Designing a nanobody against primosomal replication protein N

Target, primosomal replication protein N from Betaproteobacteria: MDTNRLTLTGVVAELEALRYTPAGVPLVGLRIRHESQQIEAGAARRVNVEMAAVAIGEMAQRISALPSGSRISVEGFLARKSQQSYQIVLHICSLKTV

Starting nanobody, numbered sequentially along its chain: QVQLVESGGGLVQPGGSLRLSCAASRSISGALGSGWYRQAPGKERESVASHYRNGSILYADSVKGRFTISRDNAKNTVYLQMNSLKPEDTAVYYCTTKWLGDKENSWGQGTQVTVSS

The predicted pose of the binder on its target:
Amino acid sequence: MDTNRLTLTGVVAELEALRYTPAGVPLVGLRIRHESQQIEAGAARRVNVEMAAVAIGEMAQRISALPSGSRISVEGFLARKSQQSYQIVLHICSLKTV
Amino acid sequence: QVQLVESGGGLVQPGGSLRLSCAASRSISGALGSGWYRQAPGKERESVASHYRNGSILYADSVKGRFTISRDNAKNTVYLQMNSLKPEDTAVYYCTTKWLGDKENSWGQGTQVTVSS
């Protein structure tokens, strides 16, 4: 079985309004802005990335209540935005504020 | 118009306790979440405790087991019970609530907590 787990720390840059699927499941989208220094092939590099993310259920309720600019640490899995898209979205399964 | 008013801060010795209160002028029973943030001099504002609409609660690791967030919907008030206080808990404590339909959180003016021997 393949693994699919991503941990990311960053700042909530954009937070969409909480909405609901037709089945009544809470859903929220956001963007997480990340900056870090990484070691790659023995050399330091500065990384700046803005990750599209989504949360559902109880996690959506927690995420939707975050103030703008909150710093968070999340864990989740990566998936396509839709079957027709090559865009990758982080599905958040756990949340810490830092 | 001020929608959230904090109270209960003060000076306390290490190991002491304080209870912060946050009185809301809008009903908190329907809010997406309420919580407490703090800011020490020269530091960024950080989350301390959050109470969400679905009843779930989240604490910063640094305060787990020492702080308890609660709310009283009838009194329209959010509380933070702070036990076993340490000098590093010294900060201005802010209450925040995010109501459904608002783009941004509402914030109180803050209440100072000082832990010093």

All structures and binding effects here are computed, and it would take experiments to confirm them.

1. Q: What does R53F do in the binder's CDR2? A: The variant ranks worse than the starting design. It trades a flexible, positive arginine for an aromatic ring. Neither version has a reliable modelled position on the target, so no contact can explain the drop.

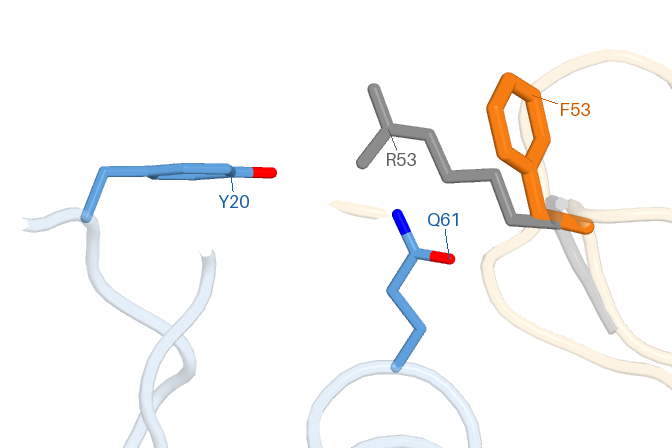
R53F with target Tyr20 and Gln61, showing the old side chain in gray, the new one in orange and target residues in blue. The close-ups each come from a single predicted structure, whose polar contacts are dashed; a bond that most other predictions lack is treated as absent in the text.

2. Q: How does N54P/K98L fare, changing CDR2 and CDR3 together? A: It scores below the start. Proline restricts the backbone, and leucine removes a positive charge. The binding mode remains uncertain, and the effects of the two mutations cannot be separated.

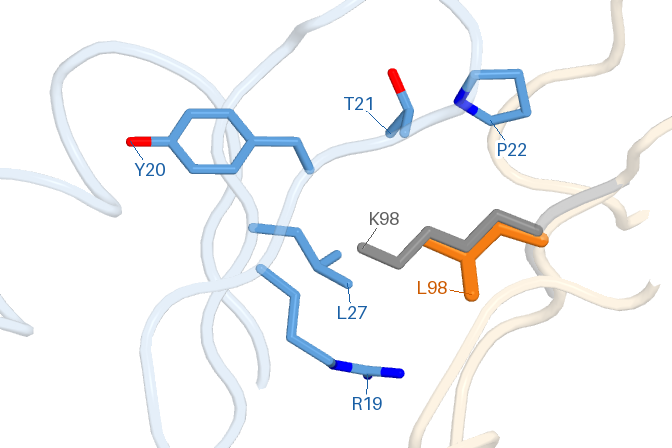
K98L with target Arg19, Tyr20, Thr21, Pro22 and Leu27, with the old binder overlaid on the new pose.

3. Q: What about S56T in CDR2? A: This comes out behind the start in the prediction. Threonine keeps serine's hydroxyl and adds a methyl group, but without a trustworthy pose the reason stays open.

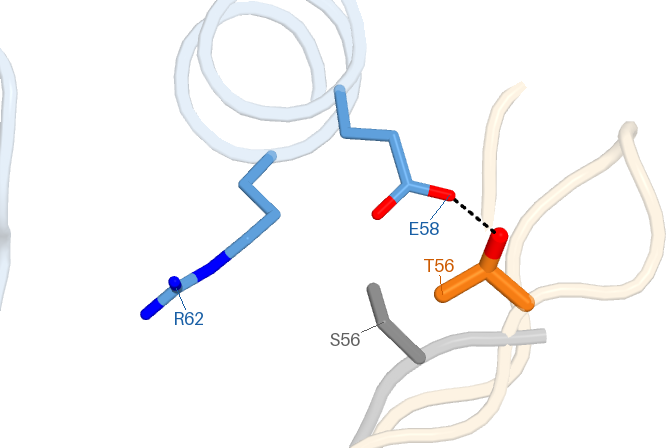
S56T with target Glu58 and Arg62.

4. Q: What happens with E104G/N105E in CDR3? A: Computed binding goes down. The pair moves a negative charge one place along the loop and leaves a flexible glycine behind, and the nanobody still has no well-defined placement.

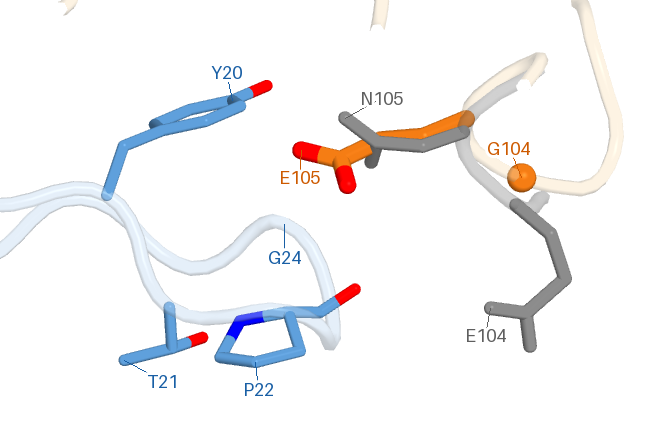
E104G/N105E with target Tyr20, Thr21, Pro22 and Gly24, with the old binder superimposed on the new pose.

5. Q: How does Y52W/K98W compare, with a tryptophan in both CDR2 and CDR3? A: It is predicted to bind worse than the start. Large rings can bury a lot of surface, but these produce no convincing interface. Either or both could be responsible.

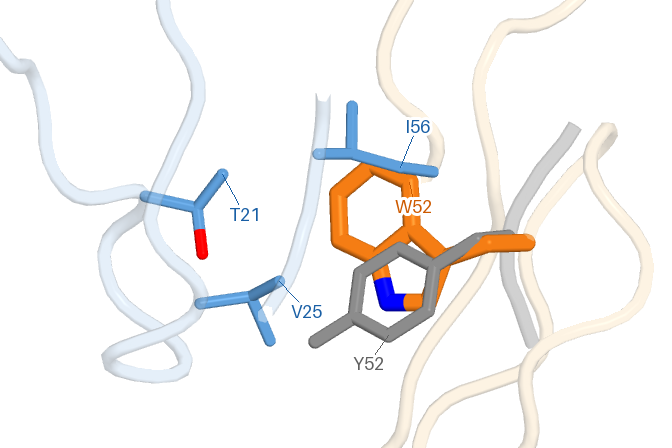
Y52W with target Thr21, Val25 and Ile56, with the old binder overlaid on the new pose.

6. Q: Where does N54H/S56Y land? A: It ranks worse, and the starting design remains the current lead. Both small polar CDR2 side chains become rings, but the pose is too uncertain to say what either touches.

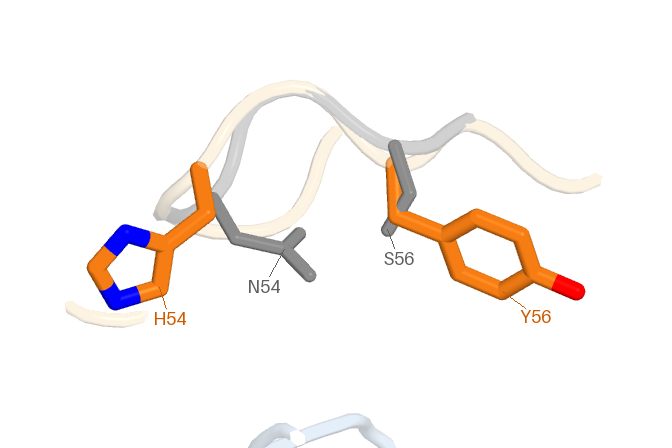
N54H/S56Y with the old binder superimposed on the new pose and no target residue near enough to draw.

7. Q: What does Y52F do in CDR2? A: The variant scores far above the start and becomes the current lead. The model now places the nanobody with confidence, with its Phe52 resting against Arg62 and Ala65 on a target helix. The only chemical change is the loss of a hydroxyl. Alanine's methyl and the hydrocarbon stretch of arginine plausibly suit a plain ring better than one with a polar tip, which is costly to bury without a partner.

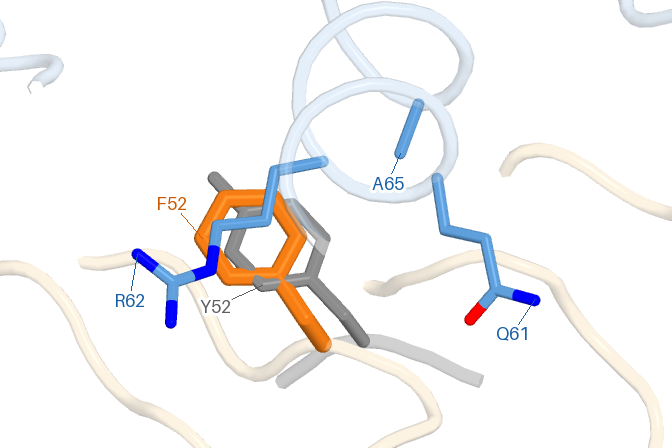
Y52F with target Gln61, Arg62 and Ala65.

8. Q: What follows when L58R is added in CDR2? A: Computed binding falls far below that of the current lead. The binder's Leu58 lies against Leu95 and Thr97 near the target's C-terminus, and with arginine there the pose is no longer reliable. A long, charged side chain is probably a poor substitute in this largely nonpolar contact, so leucine stays.

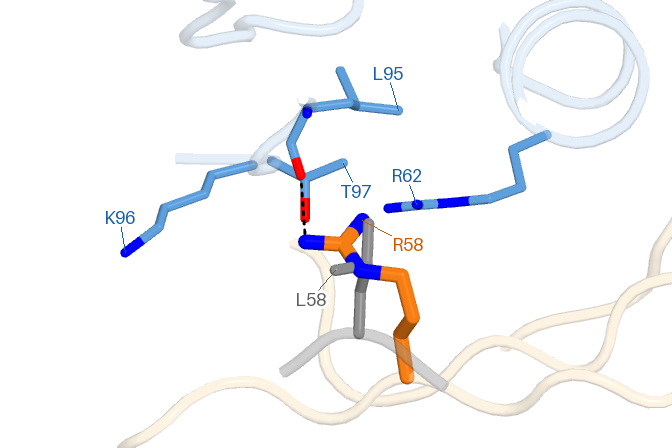
L58R with target Arg62, Leu95, Lys96 and Thr97.

9. Q: How does N54S fare in CDR2? A: It comes out ahead in the prediction and is carried forward with Phe52. The binder's Asn54 hydrogen-bonds to Glu58 on the target helix, and Ser54 keeps that bond while also packing against the glutamate. The shorter side chain may allow a closer fit, enough to outweigh the loss of a hydrogen bond between binder Ser56 and target Arg62.

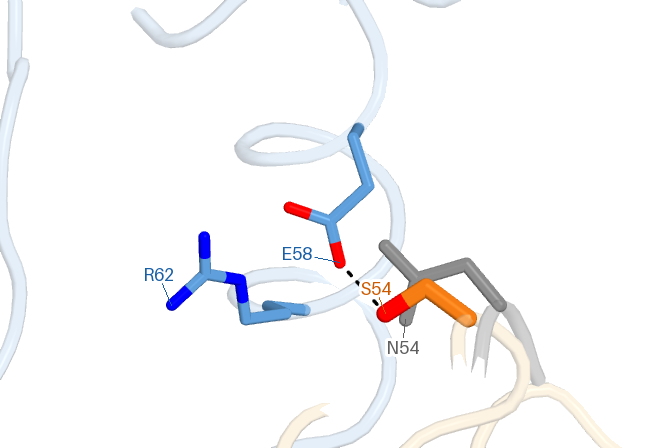
N54S with target Glu58 and Arg62.

10. Q: What does S56Y do as a single mutation? A: It scores about level with the current lead and is not kept. Serine and tyrosine both lean on target Arg62. The larger ring finds no new partner, which may be why its extra surface makes little difference.

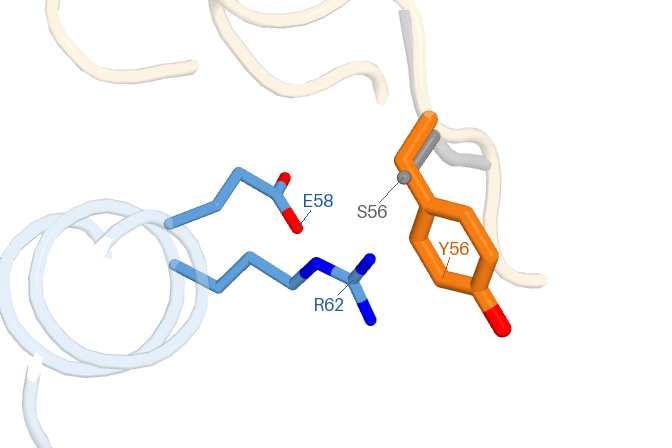
S56Y with target Glu58 and Arg62.

11. Q: And the combination S54D/S56Y? A: This variant is predicted to bind better and becomes the current lead. Asp54 gives up serine's hydrogen bond to target Glu58 and sits close to that like charge, but it still packs there and forms a salt bridge with target Arg62. Tyr56 remains against Arg62 and now hydrogen-bonds to the backbone of target Leu95. Elsewhere, binder Phe52 gains contact with Leu95, and the backbone of binder Tyr59 hydrogen-bonds to target Thr97. Since S56Y alone changes little, the salt bridge is a plausible source of the gain. However, S54D is not tested alone, and the two mutations may work together.

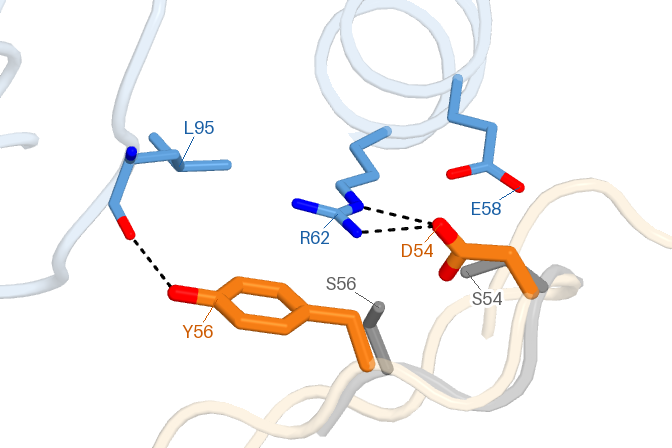
S54D/S56Y with target Glu58, Arg62 and Leu95.

12. Q: What is the effect of T96M in CDR3? A: Computed binding is essentially unchanged, and the current lead stands. The binder's Thr96 only grazes Pro67 in a target loop, whereas the longer methionine packs against it. Meanwhile, hydrogen bonds disappear between binder Tyr37 and target Ser70, and between binder Lys98 and the backbone of target Ser64. The gain and the losses may cancel.

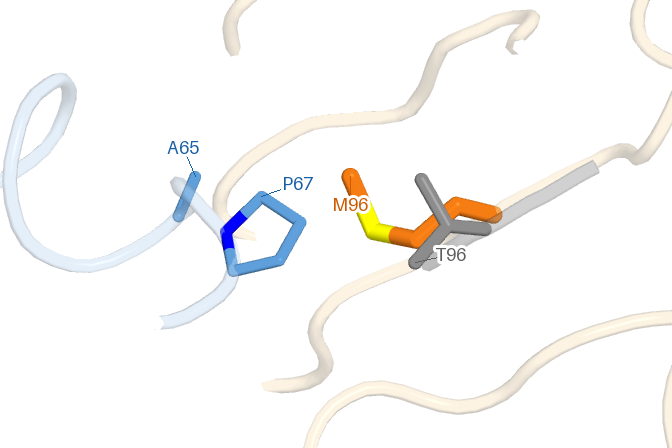
T96M with target Ala65 and Pro67.

13. Q: What happens when F52Y restores the original tyrosine? A: The variant ranks worse than the current lead. Phe52 contacts target Arg62, Ala65, Leu66 and Leu95, while Tyr52 keeps the helix contacts but loses the leucines. Binder Tyr56 also loses its hydrogen bond to the Leu95 backbone, and a new salt bridge between binder Glu44 and target Arg71 does not make up the difference. The hydroxyl seems to keep the ring from settling against the leucines, consistent with the earlier result for Y52F.

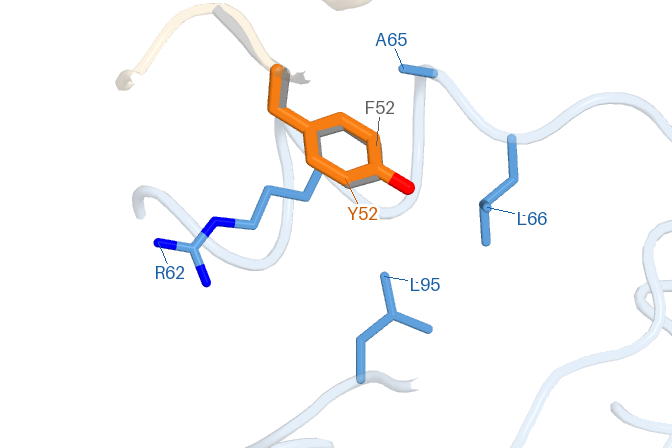
F52Y with target Arg62, Ala65, Leu66 and Leu95.

14. Q: How does T96N compare in CDR3? A: It ranks about the same, so threonine stays. Asparagine only brushes target Ala65 and Pro67, and the hydrogen bond from binder Tyr37 to target Ser70 is lost. With both a polar and a nonpolar replacement making little difference, binder position 96 looks like a tolerant spot at the edge of the interface.

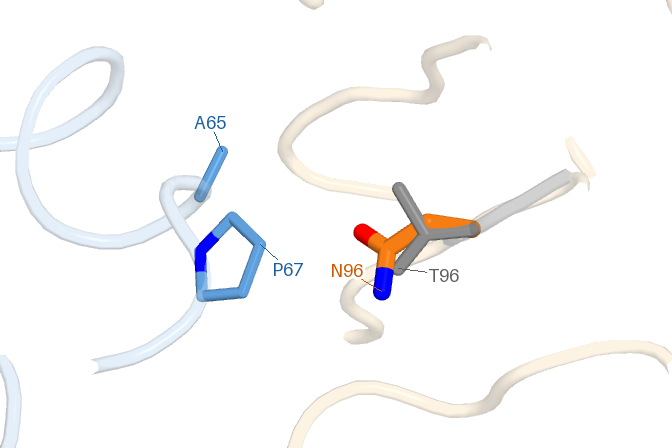
T96N with target Ala65 and Pro67.

15. Q: What does F52V do in CDR2? A: It scores far below the current lead, and the model can no longer place the nanobody with confidence. Valine is nonpolar but probably too short to span the surface that Phe52 covers, from target Arg62 and Ala65 to Leu66 and Leu95. This site appears to need reach as well as hydrophobicity.

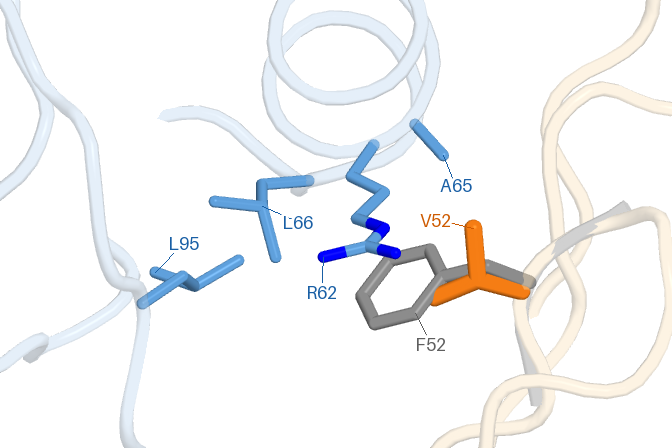
F52V with target Arg62, Ala65, Leu66 and Leu95, with the variant overlaid on the earlier design's pose.

16. Q: Where does Y56K land in CDR2? A: It comes out roughly even in the prediction, and Tyr56 is retained. Lysine still lies along target Arg62 despite their shared charge. The hydrogen bond to the target's Leu95 backbone goes, as does the one between binder Tyr59 and target Thr97. That suggests these bonds contribute little, or that something the contacts do not show offsets their loss.

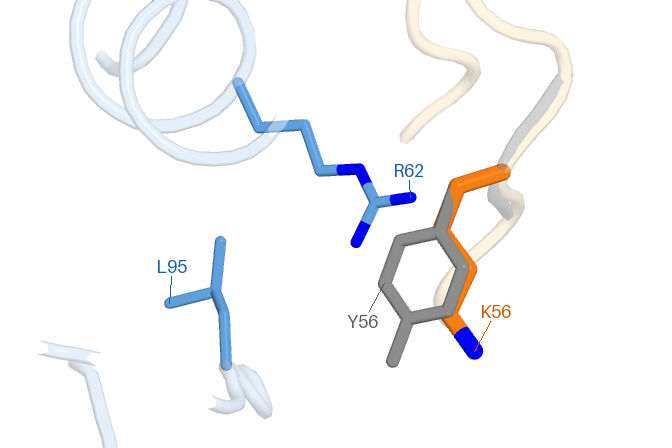
Y56K with target Arg62 and Leu95.

The best design overall is variant 11, which carries Y52F/N54D/S56Y relative to the start. It is predicted to bind far better than the starting nanobody, with a confidently modelled interface.

Final sequence: QVQLVESGGGLVQPGGSLRLSCAASRSISGALGSGWYRQAPGKERESVASHFRDGYILYADSVKGRFTISRDNAKNTVYLQMNSLKPEDTAVYYCTTKWLGDKENSWGQGTQVTVSS

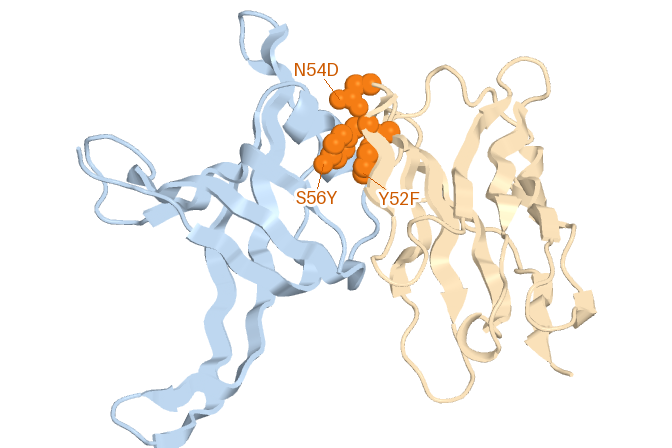
The whole final complex, with the target in pale blue, the binder in pale orange and the side chains that differ from the start as orange spheres.

So what does this target want from a binder? The predictions favor a CDR2 that covers the target helix around Arg62 and Ala65 and reaches the strand at Leu95. The clearest preferences are for phenylalanine at binder position 52, a sizeable ring with no polar tip, and for keeping the nonpolar Leu58 against target Leu95, Lys96 and Thr97. At binder position 54 they favor a small polar side chain facing target Glu58 and Arg62. Serine ranks better than asparagine, and aspartate paired with Tyr56 ranks better still.

Binder positions 56 and 96 are more forgiving, with several side chains scoring alike in the confidently placed designs. The rest of the modelled interface comes from residues that are never mutated individually. Binder Leu32 packs against target Leu18, Gln61, Ser64 and Ala65. Binder Lys98 and Asn105 hydrogen-bond to the target backbone at Ser64 and Ala65 respectively, and binder Tyr37, Asn105 and Trp107 gather around target Pro67.

The predictions argue most strongly against shrinking binder position 52 to valine or putting arginine at binder position 58. They also disfavor a hydroxyl on the ring at position 52, where the target's leucines appear to prefer a purely nonpolar neighbor.